# Swapping residues in a nanobody against DExH16

The target, from the Arabidopsis thaliana mitochondrial RNA helicase DExH16 (SUV3): LVEDILKVTGDDVEVHTYERLSPLVPLKVPVSSVSSIKTGDCLVTFSRKDIYAYKKTIERAGKHLCSVVYGSLPPETRTAQATRFNDETNDFDVLVASDAIGMGLNLNISRIIFSTLQKYDGSETRDLTVSEIKQIAGRAGRFQSKFPIGEVTCLHKEDLPLLHSSLKSPSPILERAGLFPTFDLLS

The starting binder, a 122-residue nanobody: DVQLVESGGGLVQPGGSLRLSCAASGFTFSEYDVGWFRQAPGKEREFIGAISWSGYDTWYAVSEKGRFTISRDNSKNTLYLQMNSLRPEDTAVYYCAAGEYNDYLDFESDSWGQGTLVTVSS

In silico complex, binder last:
């Protein structure tokens, strides 16, 4: 997403923190149905197979087309997908993406929807950490953007408690996980 | 019975163009992503590109450098590959396949047809 600078960027971090002061609203209702998908949604999943499966499911409902972003896409393709998603003049107004959605891309996301709060980490399936949930959810909404207030929810009702408890963690600033990581400027 | 029949191959000079067709039958063509592969002698099958079930998305292997264009006509159950600026290294048997695109186009190999031979030679 963005950088890991501690205190030295206080002035510049205030500008960056100012952009991060946009409200993030955890929703109480899951997105249980494709009919509830809206323009500006980003559905987050953690396998390429699921990315394309969700893209097809959403597109078959006939109201949206989906761009896709994941880490192994070539850079030119990632840029083209992001540009298409941000472009208000076409029907590609939904994004289906992995947790790599912050890798050097400007994405005008209105609502983050977690398809699951688990991922395969190369050896086992595990829950997302609080830090991972906050970093992904924080991609919704941006100060001085098309979607200044971001929303976040899940596909499945059963995941909402973990999402909400993770977002209520006492100090996002104290975790330092919300700074722009090397991945957007230093990953 | 699922069938994918490739046609349009032949001998062409370097720099030339060729349009391949793939006629599909035995399944609902419009429900599947479809794509092109090729296999040169002694080499593994190589992904060329794919087009989504709706036709709105296309995916191309990095190696194609914009020379190839994939299209489909769901009313005719046909997939196309337009190849321009052909080179001797494009010589191969070209195959089409149907399935779900997932970055790899993981189609079962026993659904492959005989293919169509493209030879690029002076």
């Amino acid at each position: 997403l963005v950088e890991d600078i501690l205190k030295v960027t206080g002035d510049d971090v205030e500008v960056h923190t100012y952009e991060r002061l946009s409200p993030l609203v955890p929703l109480k209702v899951p997105v249980s149905s494709v009919s509830s998908i809206k323009t500006g949604d980003c559905l987050v999943t953690f396998s390429r197979k699921d990315i394309y499966a969700y893209k097809k499911t959403i597109e078959r409902a006939g109201k949206h087309l989906c761009s896709v972003v994941y880490g192994s896409l070539p850079p030119e393709t990632r840029t083209a997908q992001a540009t298409r998603f941000n472009d208000e003049t076409n029907d590609f107004d939904v994004l289906v993406a992995s947790d790599a959605i912050g890798m050097g891309l400007n994405l005008n996301i209105s609502r983050i929807i977690f398809s699951t709060l688990q991922k395969y980490d190369g050896s086992e399936t595990r829950d997302l950490t609080v830090s991972e949930i906050k970093q992904i959810a924080g991609r919704a909404g941006r100060f001085q953007s098309k979607f200044p207030i971001g929303e976040v929810t899940c596909l499945h009702k059963e995941d909402l408690p973990l999402l909400h408890s993770s977002l209520k963690s006492p100090s996002p600033i104290l975790e330092r996980a919300g700074l722009f990581p090397t991945f957007d400027l230093l990953s | 019975d699922v069938q994918l029949v490739e046609s349009g191959g032949g001998l062409v000079q370097p720099g030339g163009s060729l349009r391949l067709s793939c006629a599909a039958s035995g399944f609902t063509f419009s429900e599947y992503d479809v794509g092109w592969f090729r296999q040169a002698p002694g080499k593994e099958r190589e992904f060329i590109g794919a087009i989504s079930w709706s036709g709105y998305d296309t995916w191309y292997a990095v190696s194609e450098k914009g020379r190839f264009t994939i299209s489909r006509d769901n009313s005719k159950n046909t997939l196309y590959l337009q190849m321009n600026s052909l080179r001797p290294e494009d010589t191969a048997v070209y195959y089409c396949a149907a399935g779900e695109y997932n970055d790899y186009l993981d189609f079962e190999s026993d659904s492959w047809g005989q293919g169509t031979l493209v030879t690029v030679s002076s």

The site comprises target R48, K49, Y52, K55, K56, E59, R60 and R84 in helices, L65 in a strand and F92 in a loop. Numbering is sequential along each chain, not by an antibody scheme, and residues are the binder's unless marked as the target's. All structures and binding effects here are computed, not measured.

## Step 1: S52→D, N102→S, E108→S

Problem: The starting design has no reliable pose, so its contacts are unknown. Determine whether predicted binding rises after S52→D in the binding loop CDR2, with N102→S and E108→S in CDR3.

Solution: No, it falls. The pose stays uncertain, so contacts cannot explain why.

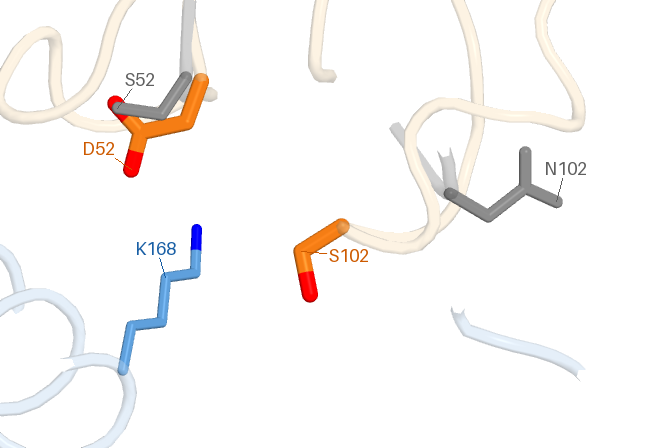
N102→S and S52→D with target K168, showing old side chains in gray, new ones in orange and target residues in blue. Here and below, any dashes link polar atoms that lie close in one sampled model; the text goes by what most predictions agree on, which may be fewer bonds.

## Step 2: E31→Y, W53→Q, Y56→I

Problem: Does adding a ring to CDR1 (E31→Y) while removing two aromatics from CDR2 (W53→Q, Y56→I) reduce predicted affinity?

Solution: Yes, predicted affinity decreases. The binder still finds no settled position, and no single swap can be blamed.

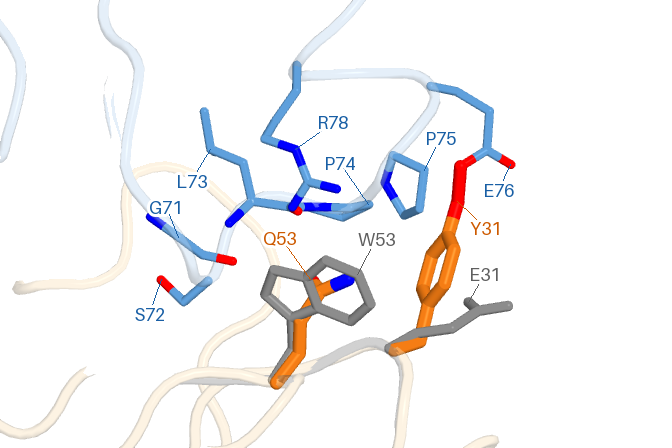
E31→Y and W53→Q with target G71 through E76 and R78.

## Step 3: Y101→A, Y104→D

Problem: Suppose Y101→A and Y104→D strip two rings from CDR3. What happens to modelled binding?

Solution: It probably weakens. Losing aromatic surface may matter, but there is no dependable pose to check.

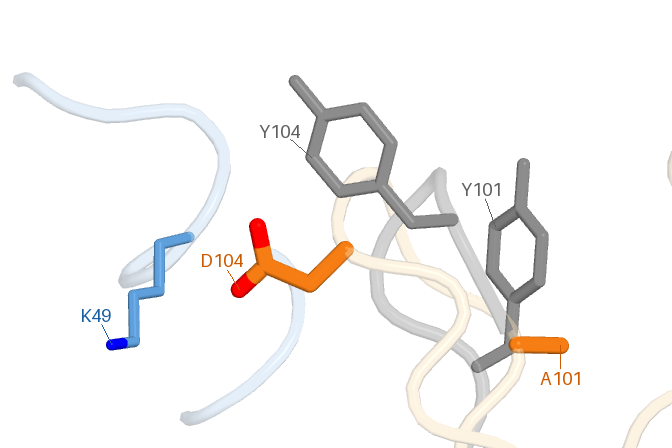
Y104→D and Y101→A with target K49.

## Step 4: D33→E, N102→S

Problem: What is the expected outcome of lengthening a CDR1 acid, D33→E, and shortening a polar CDR3 residue, N102→S?

Solution: Diminished binding is expected, with the interface still unresolved.

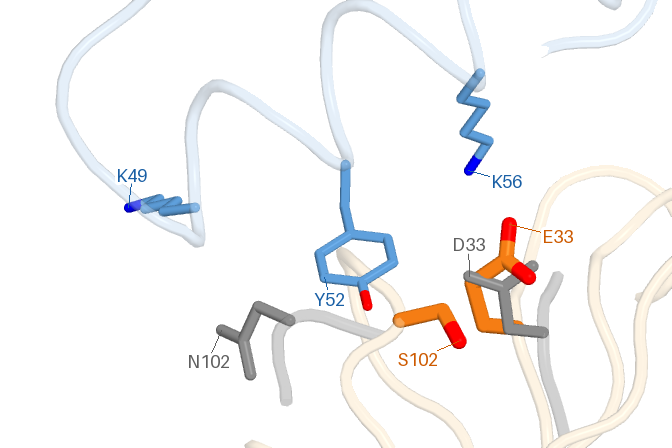
N102→S and D33→E with target K49, Y52 and K56.

## Step 5: N102→S

Problem: A basic question: what does N102→S alone do to predicted affinity?

Solution: It reduces it, again without a trustworthy pose. The starting sequence remains the best design so far.

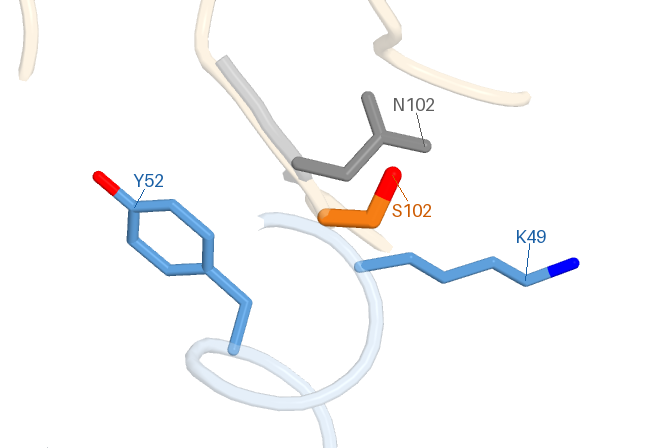
N102→S with target K49 and Y52.

## Step 6: D33→E, N102→S, S111→Y

Problem: Could D33→E and N102→S, joined by S111→Y at the end of CDR3, weaken the modelled interaction?

Solution: Unlikely; they are predicted to strengthen it greatly, and all three carry forward. A clear pose emerges, with E33 grazing target K56 and S102 grazing target Y52.

Only S111→Y separates this design from step 4, so it makes the difference in this background. Yet Y111 has no lasting target contact. It may act indirectly, perhaps by steadying CDR3.

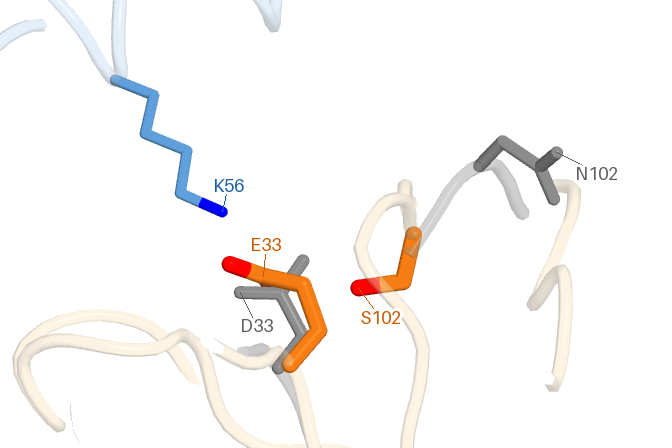
N102→S and D33→E with target K56.

## Step 7: W53→K, Y104→V

Problem: In the best design so far, W53 lies against target K56, E59 and R60. Y104 rests on target L73 and T77 and hydrogen-bonds to target Q81. Determine whether predicted binding rises after W53→K and Y104→V.

Solution: No, it falls sharply, and the defined pose is lost. Lysine brings positive charge toward basic neighbors, while valine lacks tyrosine's reach and hydroxyl. Either could be responsible.

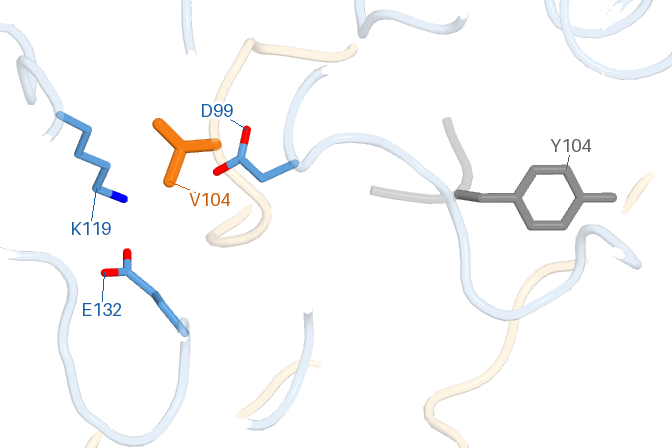
Y104→V with target D99, K119 and E132.

## Step 8: W53→V, D103→Q, E108→D

Problem: W53 covers target K56, E59 and R60. D103 touches target R48 and Y52, forming a salt bridge with the arginine, and E108 pairs with target K49. Do W53→V, D103→Q and E108→D reduce predicted affinity?

Solution: Yes, predicted affinity drops steeply, and no clear pose remains. Removing a broad ring, neutralizing one acid and shortening another could each loosen the hold on this basic surface.

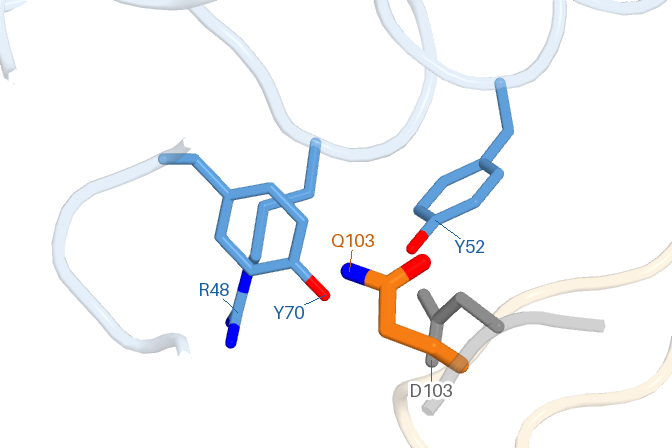
D103→Q with target R48, Y52 and Y70.

## Step 9: E33→D, Y56→H, L105→F

Problem: E33 grazes target K56, Y56 rests on target L65, and L105 in CDR3 leans on target R48. Suppose E33→D, Y56→H and L105→F are introduced. What happens to modelled binding?

Solution: Probably little change, and the swaps are not kept. D33 forms a salt bridge with target K56, which also gains a backbone hydrogen bond with binder E100. H56 still meets target L65, and F105 reaches target R48 and S72. The added contacts bring no evident net benefit.

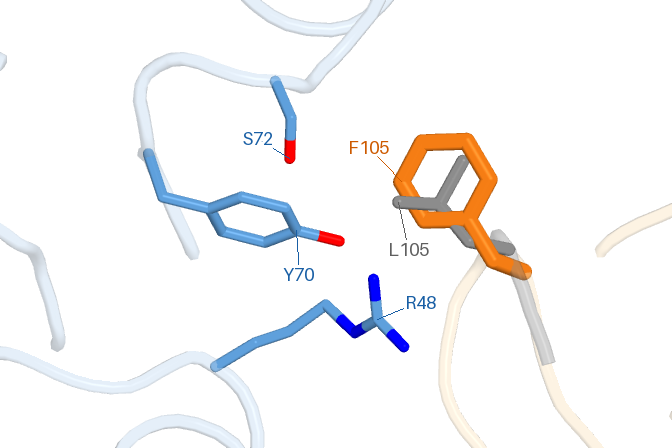
L105→F with target R48, Y70 and S72.

## Step 10: E33→D, Y56→H, S109→Y

Problem: E33 and Y56 again start beside target K56 and L65, while S109 in CDR3 has no stable partner on the target. What is the expected outcome of E33→D, Y56→H and S109→Y?

Solution: Diminished binding is expected, so the step 6 design stays. D33, H56 and E100 behave as in step 9, and D57 meets target F92. Y109 makes no steady contact, but neighboring E108 loses its salt bridge with target K49, suggesting that the bulky ring disturbs the loop.

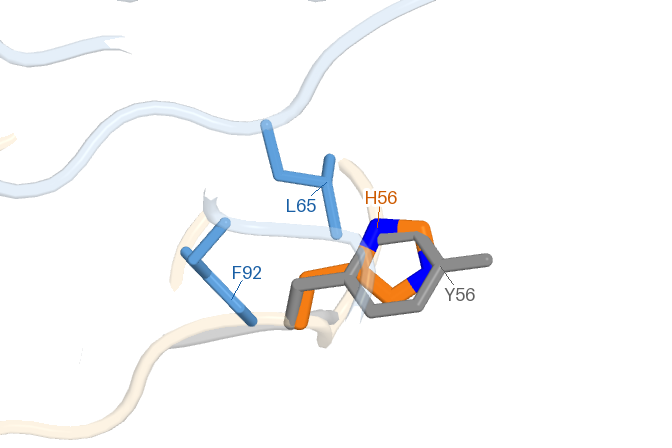
Y56→H with target L65 and F92.

## Step 11: S30→D, E33→D, Y56→R

Problem: S30 in CDR1 has no lasting target contact, E33 skims target K56, and Y56 sits on target L65. What do S30→D, E33→D and Y56→R do to predicted affinity?

Solution: They raise it greatly, giving the new best design so far. R56 stays against target L65, while neither D30 nor D33 holds a steady contact.

Elsewhere, D57 meets target F92, and E100 and Y104 gain backbone hydrogen bonds with target K56 and Y52, respectively. Y101 leaves target K49 and Y52, and D103 loses its packing against target R48. The gain may reflect a resettled interface and cannot be assigned to one swap.

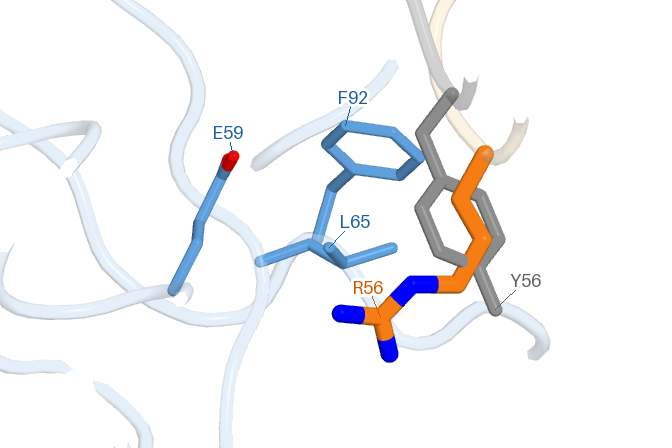
Y56→R with target E59, L65 and F92.

## Step 12: S52→Q, S54→H

Problem: Neither S52 nor S54 in CDR2 steadily touches the target. Could S52→Q and S54→H weaken the modelled interaction?

Solution: Yes, they likely weaken it slightly and are dropped. Q52 hydrogen-bonds to target K55. H54 hydrogen-bonds to target E59 and lies against it and target L65. Meanwhile, L105 loses touch with target L73. The new bonds may not repay that loss and the cost of shedding water.

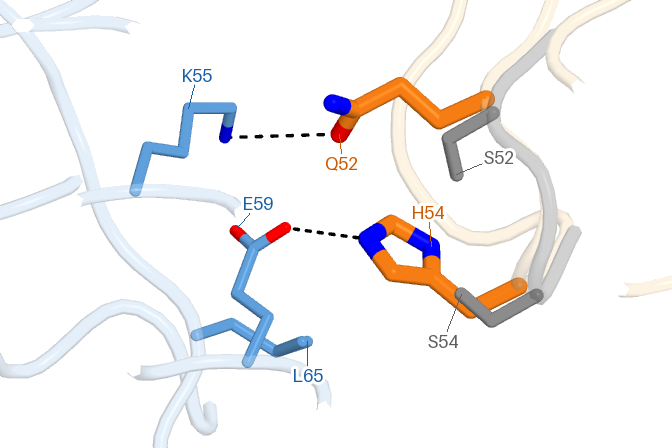
S54→H and S52→Q with target K55, E59 and L65.

## Step 13: D30→S, R56→H, S102→P, Y104→F

Problem: D30 has no steady contact, R56 rests on target L65, and S102 grazes target Y52. Y104 lies against target Y52, V68 and Q81, with a backbone hydrogen bond to target Y52 and a hydrogen bond to target R84. Determine whether predicted binding rises after D30→S, R56→H, S102→P and Y104→F.

Solution: Yes, it rises slightly, and all four carry forward. The pose shifts: P102 and Y101 settle on target Y52, H56 keeps target L65, and S30 and F104 have no lasting contact.

E100 trades its backbone hydrogen bond with target K56 for a salt bridge. D106 replaces D103 as the charged partner of target R48, and D103 also leaves target Y52. Proline may stiffen CDR3 in a useful shape, though its effect is not isolated.

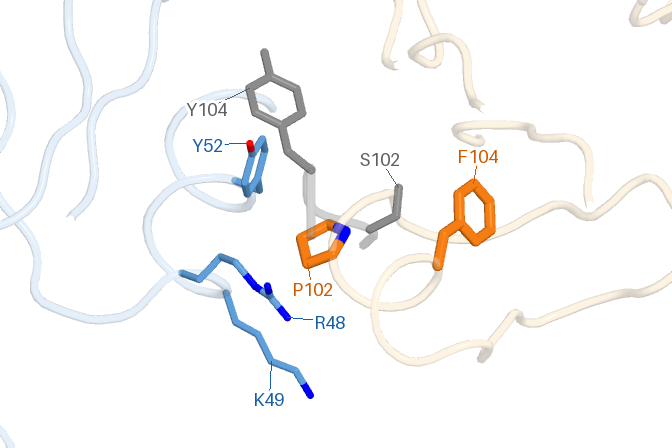
Y104→F and S102→P with target R48, K49 and Y52.

## Step 14: E31→H, P102→F

Problem: E31 has a backbone hydrogen bond with target K56, and P102 sits on target Y52. Do E31→H and P102→F reduce predicted affinity?

Solution: Yes, predicted affinity decreases greatly. The pose moves, H31 makes a backbone hydrogen bond with target R60, and F102 only brushes target Y52. The salt bridges from E100 and D106 to target K56 and R48 disappear.

Gains elsewhere, including D33 pairing with target K56 and Y101 touching target K49, do not compensate. Losing proline's rigidity or the acid at position 31 could be the cause.

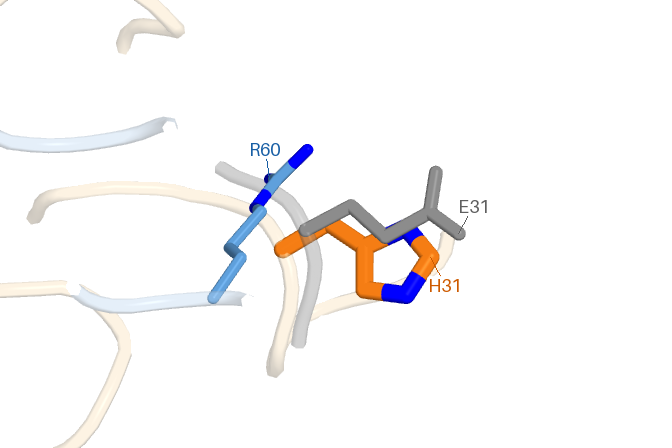
E31→H with target R60.

## The resulting design

The best design overall comes from step 13: DVQLVESGGGLVQPGGSLRLSCAASGFTFSEYDVGWFRQAPGKEREFIGAISWSGHDTWYAVSEKGRFTISRDNSKNTLYLQMNSLRPEDTAVYYCAAGEYPDFLDFESDYWGQGTLVTVSS

It differs from the start by Y56→H, N102→P, Y104→F and S111→Y. It is predicted to bind far better, with a confidently modelled interface.

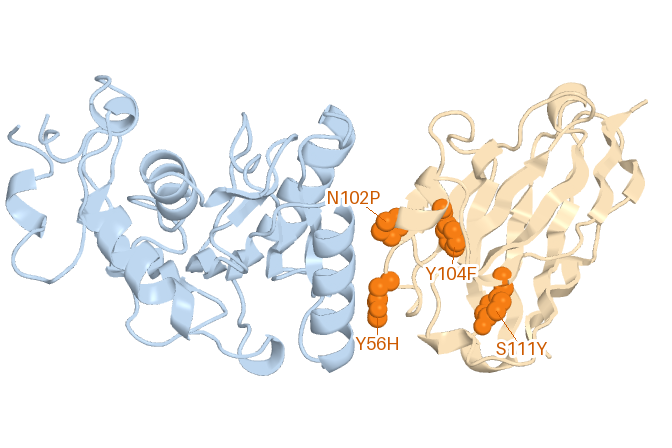
The final complex, with the target in pale blue, the binder in pale orange and side chains that differ from the start as orange spheres.

## What this target wants from a binder

The predictions favor acids facing the site's basic residues: D57 with target K55 and R84 (despite nearby target E59), E100 with target K56, and D106 with target R48. E31 adds a backbone hydrogen bond with target K56.

Rings and nonpolar side chains supply the packing. W53 spans target K56, E59 and R60, while W59, Y101 and P102 gather on target Y52, and L105 leans on target R48. Position 56 reaches target L65 as tyrosine, histidine or arginine. Tyrosine is favored at 111 even without a steady contact.

The predictions caution against replacing W53, putting small residues at 104, or exchanging P102 for a bulky aromatic, though each warning rests on combined swaps. They also give no reason to add contacts for their own sake, since new bonds can come at the expense of existing ones.